Biochemist: The target is a polymerase nucleotidyl transferase domain-containing protein from Methylobacterium: MTKPASVAELVPATGEYPALKTLLKRIEAVYAPEDVLLFGSRAKGTAGPDSDWDLLVVLPDDADERLLDPLLGYETQRGSGIYADVLCSFKSEFLADLGVANSRTRDIAGHAVRVFSR

The starting nanobody, numbered sequentially along its chain, is: QVQLQESGGGLVQAGGSLRLSCAASGSIGSLNAMGWYRQAPGKEREQVAGILGDGTTKYADSVKGRFTISRDNDTVYLQMNSLKPEDTAVYYCAADKYIVGLGEDNFDYWGQGTQVTVSS

The predicted pose of the binder on its target:
Amino acid sequence: MTKPASVAELVPATGEYPALKTLLKRIEAVYAPEDVLLFGSRAKGTAGPDSDWDLLVVLPDDADERLLDPLLGYETQRGSGIYADVLCSFKSEFLADLGVANSRTRDIAGHAVRVFSR
Amino acid sequence: QVQLQESGGGLVQAGGSLRLSCAASGSIGSLNAMGWYRQAPGKEREQVAGILGDGTTKYADSVKGRFTISRDNDTVYLQMNSLKPEDTAVYYCAADKYIVGLGEDNFDYWGQGTQVTVSS
Repeated sequence: MTKPASVAELVPATGEYPALKTLLKRIEAVYAPEDVLLFGSRAKGTAGPDSDWDLLVVLPDDADERLLDPLLGYETQRGSGIYADVLCSFKSEFLADLGVANSRTRDIAGHAVRVFSR
Repeated sequence: QVQLQESGGGLVQAGGSLRLSCAASGSIGSLNAMGWYRQAPGKEREQVAGILGDGTTKYADSVKGRFTISRDNDTVYLQMNSLKPEDTAVYYCAADKYIVGLGEDNFDYWGQGTQVTVSS
């Protein structure tokens, strides 16, 4: 019998990313997320010093859909000490998209690291 | 507000064992990184062991094979076997809400410390 997957079970929590701390505190306060994932070059270990940070905020399904506004992500990262692209997804949509071949979500999950879980 | 309280320290002879415990209270369920650090008089605080939310562990080379970190919910343990006089230090529990690594600067919450003294 297959248990339902959770993001915490699928995405490892490893690596050293102290520069994220200020932004993660803001994300927790603004989004009340279930999980936050780091992906892209910083998670793959291919980043240079000036590479952006790519974050995916996984929201509980009952979260306010206004949290999906990209402007909110920009405002949240502005002044945090790093340049970050803050993306957002509901948990059920994230988990469903993992089953879609060649989806961005499947690509993200293949290399992402988890930097916060509720 | 998270509060950390260590217990289990004391005086032990070389070759002996101690088990340290650290209980977290307050914001339970948000602690994604926990660890143990130690500081001997006149020395810098050093990492002893760390554990992440996915169970990944890390140990200082000086304690590998002798110390074991484990976690049960919001309580973290350090089993210390084959103790040596150089393990004498104040041991601190540390915890963080975020999974950004096990470096000392990544931990927001610290206990008051428990003394471990290993006599020869």

Structural biologist: Every structure and binding outcome here is predicted from a modeled interface rather than measured.

Biochemist: The first candidate is K97S+Y98H+V100T, in CDR3. Is it predicted to bind better or worse than the starting template?

Structural biologist: Far worse, with no reliable pose. In the template, Lys97 forms a salt bridge with the target's Glu28, Tyr98 lies against the target's Lys21, Leu24, Lys25 and Phe116 and hydrogen-bonds to Glu28, and Val100 meets its Tyr17 and Pro18. With all three changed, the blame can't be divided.

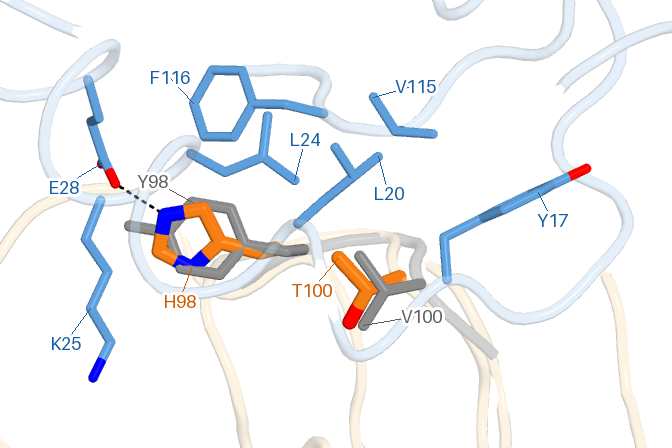
Y98H and V100T near the target's Tyr17, Leu24, Glu28 and Phe116, with old side chains gray, new ones orange and target residues blue. Each close-up shows one of several predicted models, with close polar atoms joined by dashes; the description keeps to bonds found in a majority of the models.

Biochemist: Does L102W, also in CDR3, enhance predicted affinity?

Structural biologist: Yes, and it becomes the template. Leucine and tryptophan make the same backbone hydrogen bond to the target's Glu16, so the contacts don't explain the gain.

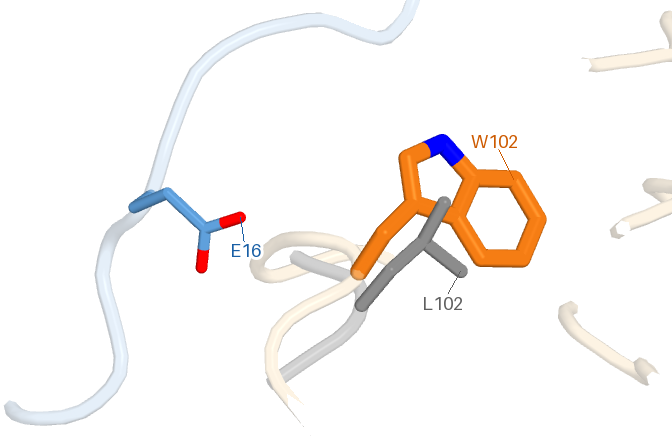
L102W beside the target's Glu16.

Biochemist: S30N+N32R+D96N: keep or toss?

Structural biologist: Toss; predicted binding worsens sharply, and the model can't place the binder with confidence. In CDR1, Ser30 only grazes the target, but Asn32 hydrogen-bonds to the backbone of the target's Ser117. In CDR3, Asp96 pairs with the target's Lys21. A bulky arginine or the lost negative charge could each be responsible.

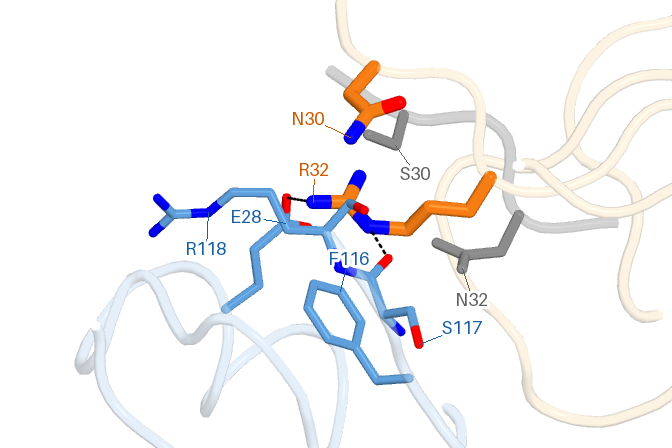
N32R and S30N near the target's Phe116, Ser117 and Arg118.

Biochemist: How does predicted affinity change with N32T alone?

Structural biologist: It falls steeply. Thr32 has no lasting contact with the target, probably because it is too short to reach Ser117 as the asparagine amide does. The binder shifts, bringing its Leu31 against the target's strand from Arg114 to Phe116. That costs the salt bridge from its Asp54 to Arg114 and the backbone hydrogen bond from its Ile99 to Val115.

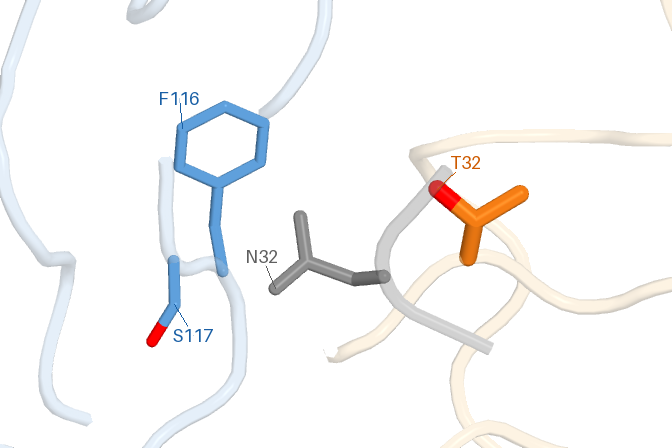
N32T beside the target's Phe116 and Ser117.

Biochemist: Would Y98N be expected to bind better or worse than the template?

Structural biologist: Much worse, and no convincing pose emerges. The tyrosine ring covers a patch formed by the target's helix, at Lys21, Leu24, Lys25 and Glu28, and its strand residue Phe116. Asparagine can hydrogen-bond, but presumably can neither fill that space nor reach Glu28 in the same way.

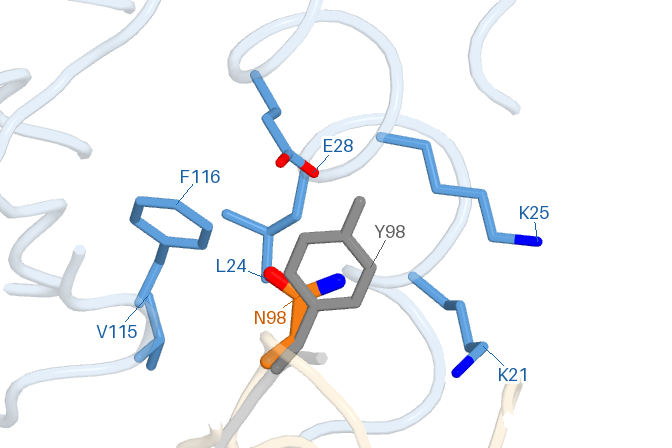
Y98N among the target's Lys21, Leu24, Lys25, Glu28 and Phe116.

Biochemist: Does G101H show enhanced affinity in the model?

Structural biologist: No, greatly diminished, with the placement left uncertain. Gly101 in CDR3 just brushes the target's loop at Gly15 and Glu16. There may be no room for a ring, or the turn may need backbone angles that favor glycine. A residue with little contact isn't necessarily free to change.

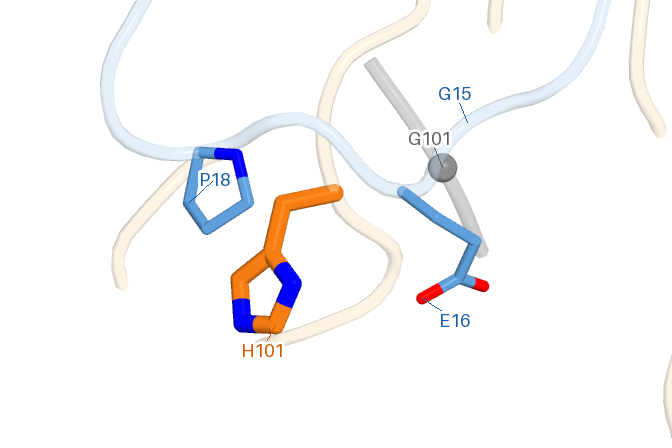
G101H near the target's Gly15, Glu16 and Pro18.

Biochemist: Keep or toss N32W?

Structural biologist: Toss; modeled binding is far weaker. Trp32 rests against the target's Arg114 and Ser117, but the hydrogen bond to the Ser117 backbone is gone. Both threonine and tryptophan lose that bond, which suggests it matters more here than added bulk.

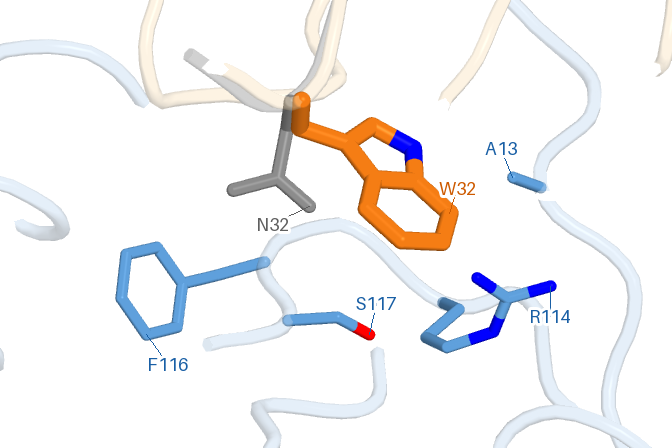
N32W near the target's Arg114, Phe116 and Ser117.

Biochemist: What does I99L do to predicted affinity?

Structural biologist: It drops a long way. Ile99 contacts the target's Ala13 and Val115 and pairs backbone to backbone with Val115, whereas Leu99 retains only Ala13. The binder moves, and although its Trp102 gains contact with Glu16, its Asn32 leaves Ser117 and its Asp54 leaves Arg114. Isoleucine's beta branch favors an extended backbone, which may be what holds the strand pairing.

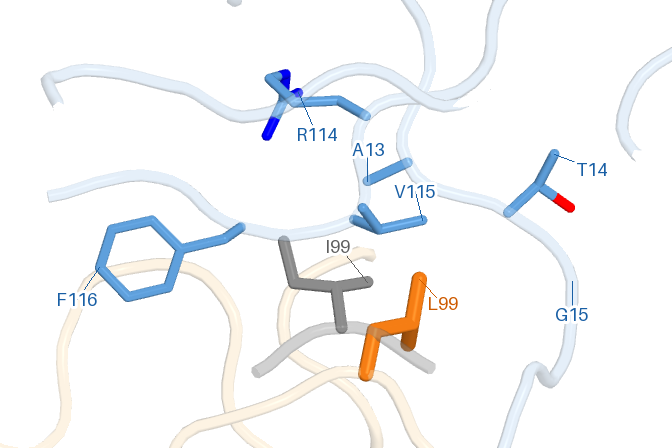
I99L near the target's Ala13, Arg114 and Val115.

Biochemist: I'm deciding whether to order Y98E+W102F+G103D. Is it predicted to be better or worse?

Structural biologist: Far worse, without a trustworthy pose. Glu98 would replace the ring with a negative charge near the target's Glu28. Asp103 would add another near the target's Glu16, which Gly103 skims, and Phe102 shrinks the residue bonded to Glu16. Repulsion is plausible, but none of these edits is isolated.

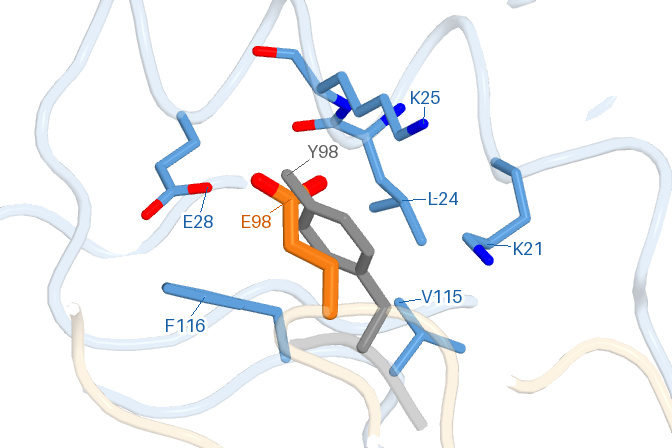
Y98E, laid onto the earlier design's pose, near the target's Lys21, Lys25, Glu28 and Phe116.

Biochemist: Is affinity expected to be enhanced by I99R?

Structural biologist: No, heavily diminished. Arg99 touches the target's Thr14 and Val115 and hydrogen-bonds to the Gly15 backbone, but loses the backbone pairing with Val115. The binder slides, so its Ser30 now bonds to Ser117, its Leu31 meets Ala13 and Arg114, and its Asn32 and Asp54 lose their partners. Like leucine, arginine lacks a beta branch and seems unable to hold the alignment.

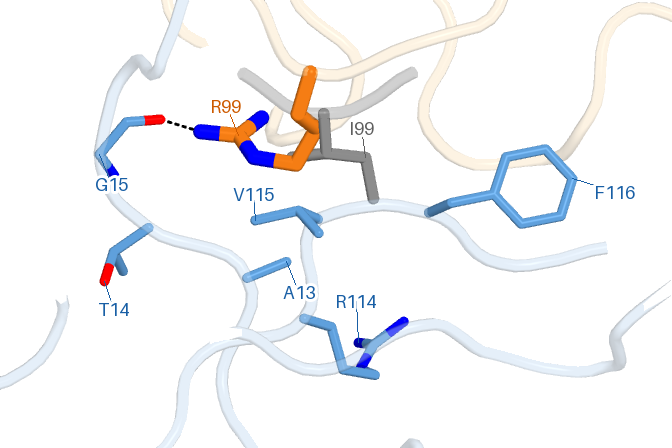
I99R near the target's Thr14, Gly15 and Val115.

Biochemist: D108T, toward the end of CDR3: keep or toss?

Structural biologist: Toss; predicted binding worsens. Asp108 forms salt bridges with both Lys21 and Lys25 on the target's helix, while Thr108 manages only a hydrogen bond to Lys21. A neutral hydroxyl is probably a poor substitute for a carboxylate between two positive charges.

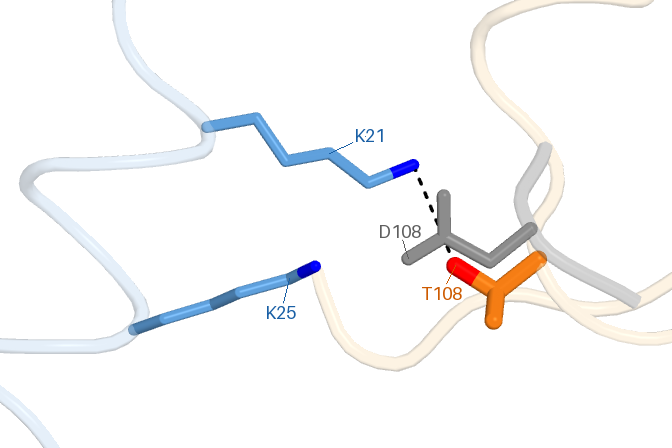
D108T beside the target's Lys21 and Lys25.

Biochemist: And how does predicted affinity respond to N106G?

Structural biologist: It falls. Asn106 in CDR3 hydrogen-bonds to the target's Glu16 through its side chain and to Lys21 through its backbone. Glycine keeps only the backbone bond. The missing amide likely explains the decline, though a more flexible loop could contribute.

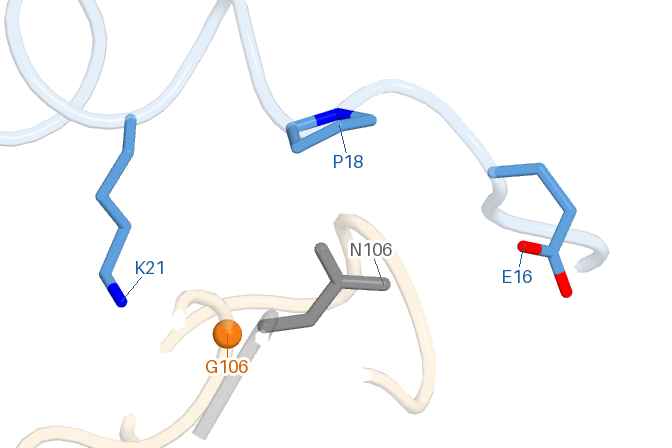
N106G near the target's Glu16, Pro18 and Lys21.

Biochemist: Should Y98R+I99F+G103D bind better or worse, according to the model?

Structural biologist: Far worse, and it has no dependable pose. Arg98 would bring positive charge toward the target's Lys21 and Lys25, Phe99 puts a large ring where isoleucine fits against Ala13 and Val115, and Asp103 again sits near the target's Glu16. Positions 98 and 99 are each sensitive alone, so this says little about Asp103.

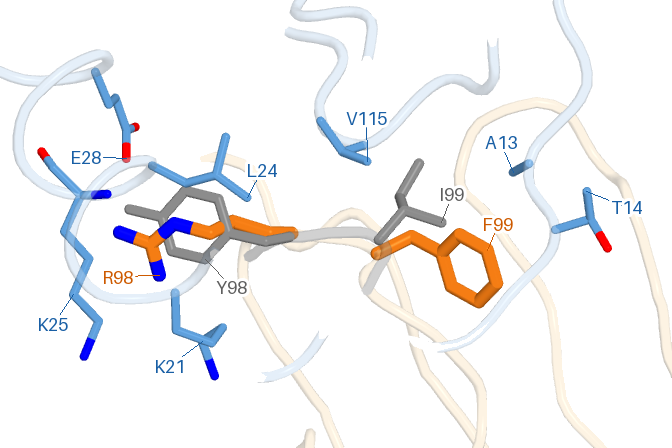
Y98R and I99F, laid onto the earlier design's pose, near the target's Ala13, Lys21, Lys25 and Val115.

Biochemist: Does V100I improve on the template's predicted affinity?

Structural biologist: Yes, and it is carried forward with Trp102. Ile100 preserves valine's backbone hydrogen bond and side-chain contact with the target's Tyr17, and also reaches its Lys21. The extra carbon probably fills space along the nonpolar stem of that lysine while retaining the beta branch.

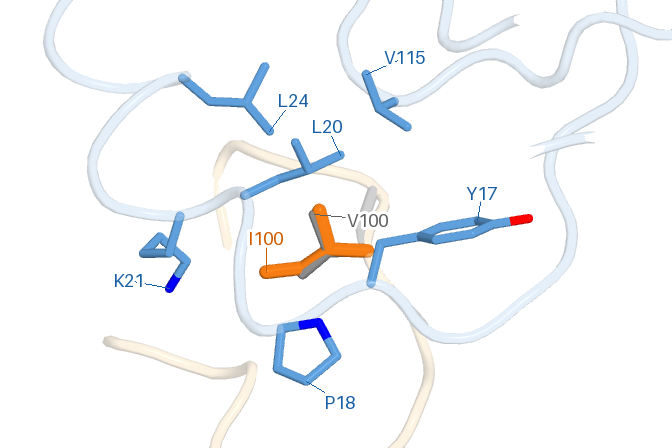
V100I near the target's Tyr17, Pro18 and Lys21.

Biochemist: Is S30T+N32G+D96S one to keep or toss?

Structural biologist: Toss; computed binding is much weaker. Ser30 lies against the target's Arg118 in this template, and Thr30 only grazes it. Gly32 gives up the bond to Ser117, and Ser96 the salt bridge to Lys21. The binder's Tyr98 and Asn106 also lose Lys21, while its Asp105 picks it up and its Leu52 meets Ala13. This fits the other losses of Asn32, though all three edits may contribute.

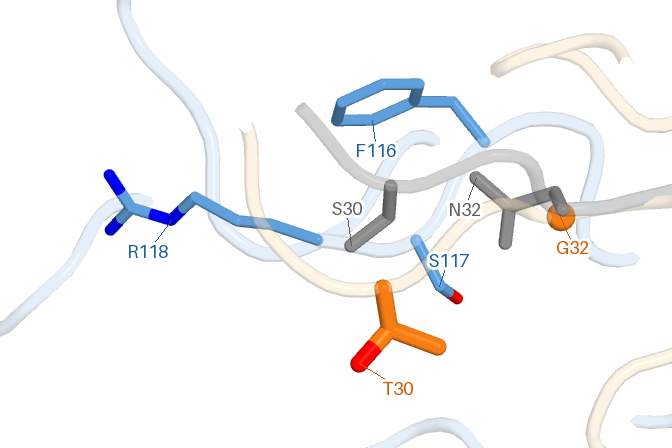
S30T and N32G near the target's Phe116, Ser117 and Arg118.

Biochemist: What happens to predicted affinity with D54G+K58N+K97P?

Structural biologist: It rises, making this the template. In CDR2, Gly54 gives up the salt bridge to the target's Arg114, and position 58 has no stable contact before or after. Pro97 gives up the salt bridge to the target's Glu28 and just brushes Phe116. The lost contacts don't explain a gain. Proline might steady CDR3 just ahead of Tyr98, but no edit can be credited individually.

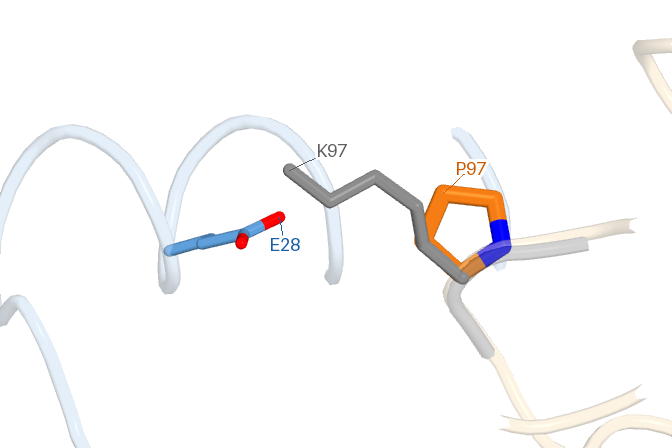
K97P near the target's Glu28.

Biochemist: Which design comes out best overall?

Structural biologist: That one, which carries D54G+K58N+K97P+V100I+L102W. It has a confidently modeled interface and is predicted to bind far better than the start: QVQLQESGGGLVQAGGSLRLSCAASGSIGSLNAMGWYRQAPGKEREQVAGILGGGTTNYADSVKGRFTISRDNDTVYLQMNSLKPEDTAVYYCAADPYIIGWGEDNFDYWGQGTQVTVSS

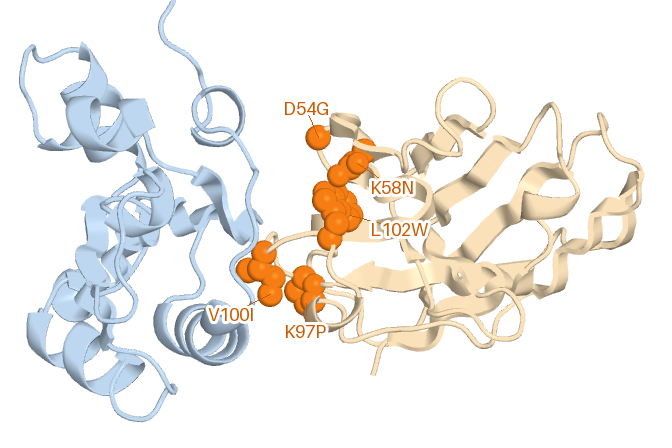
The whole final complex, with the target pale blue, the binder pale orange and side chains that differ from the start as orange spheres.

Biochemist: So what does this target want from a binder?

Structural biologist: The predictions favor a CDR3 that spans the target's helix, strand and loop. Tyr98 supplies a ring against Leu24, Phe116 and the stems of Lys21 and Lys25, plus a hydroxyl for Glu28. Beta-branched, nonpolar isoleucines at 99 and 100 pair their backbones with the target's Val115 and Tyr17. Position 101 favors glycine, which in the final design bonds to the backbone of the target's Gly15, and 102 favors tryptophan over leucine, for reasons that remain unclear.

Around that core, the models favor amides at 32 and 106, for the target's Ser117 backbone and Glu16, and a carboxylate at 108 for its Lys21 and Lys25. Asp96 also pairs with Lys21, though it is never changed alone. The salt bridges from positions 54 and 97 appear dispensable, at least in the final combination. The predictions argue against losing the ring at 98, adding bulk at 101, neutralizing 108, or trading the hydrogen bonds at 32 and 99 for new contacts elsewhere.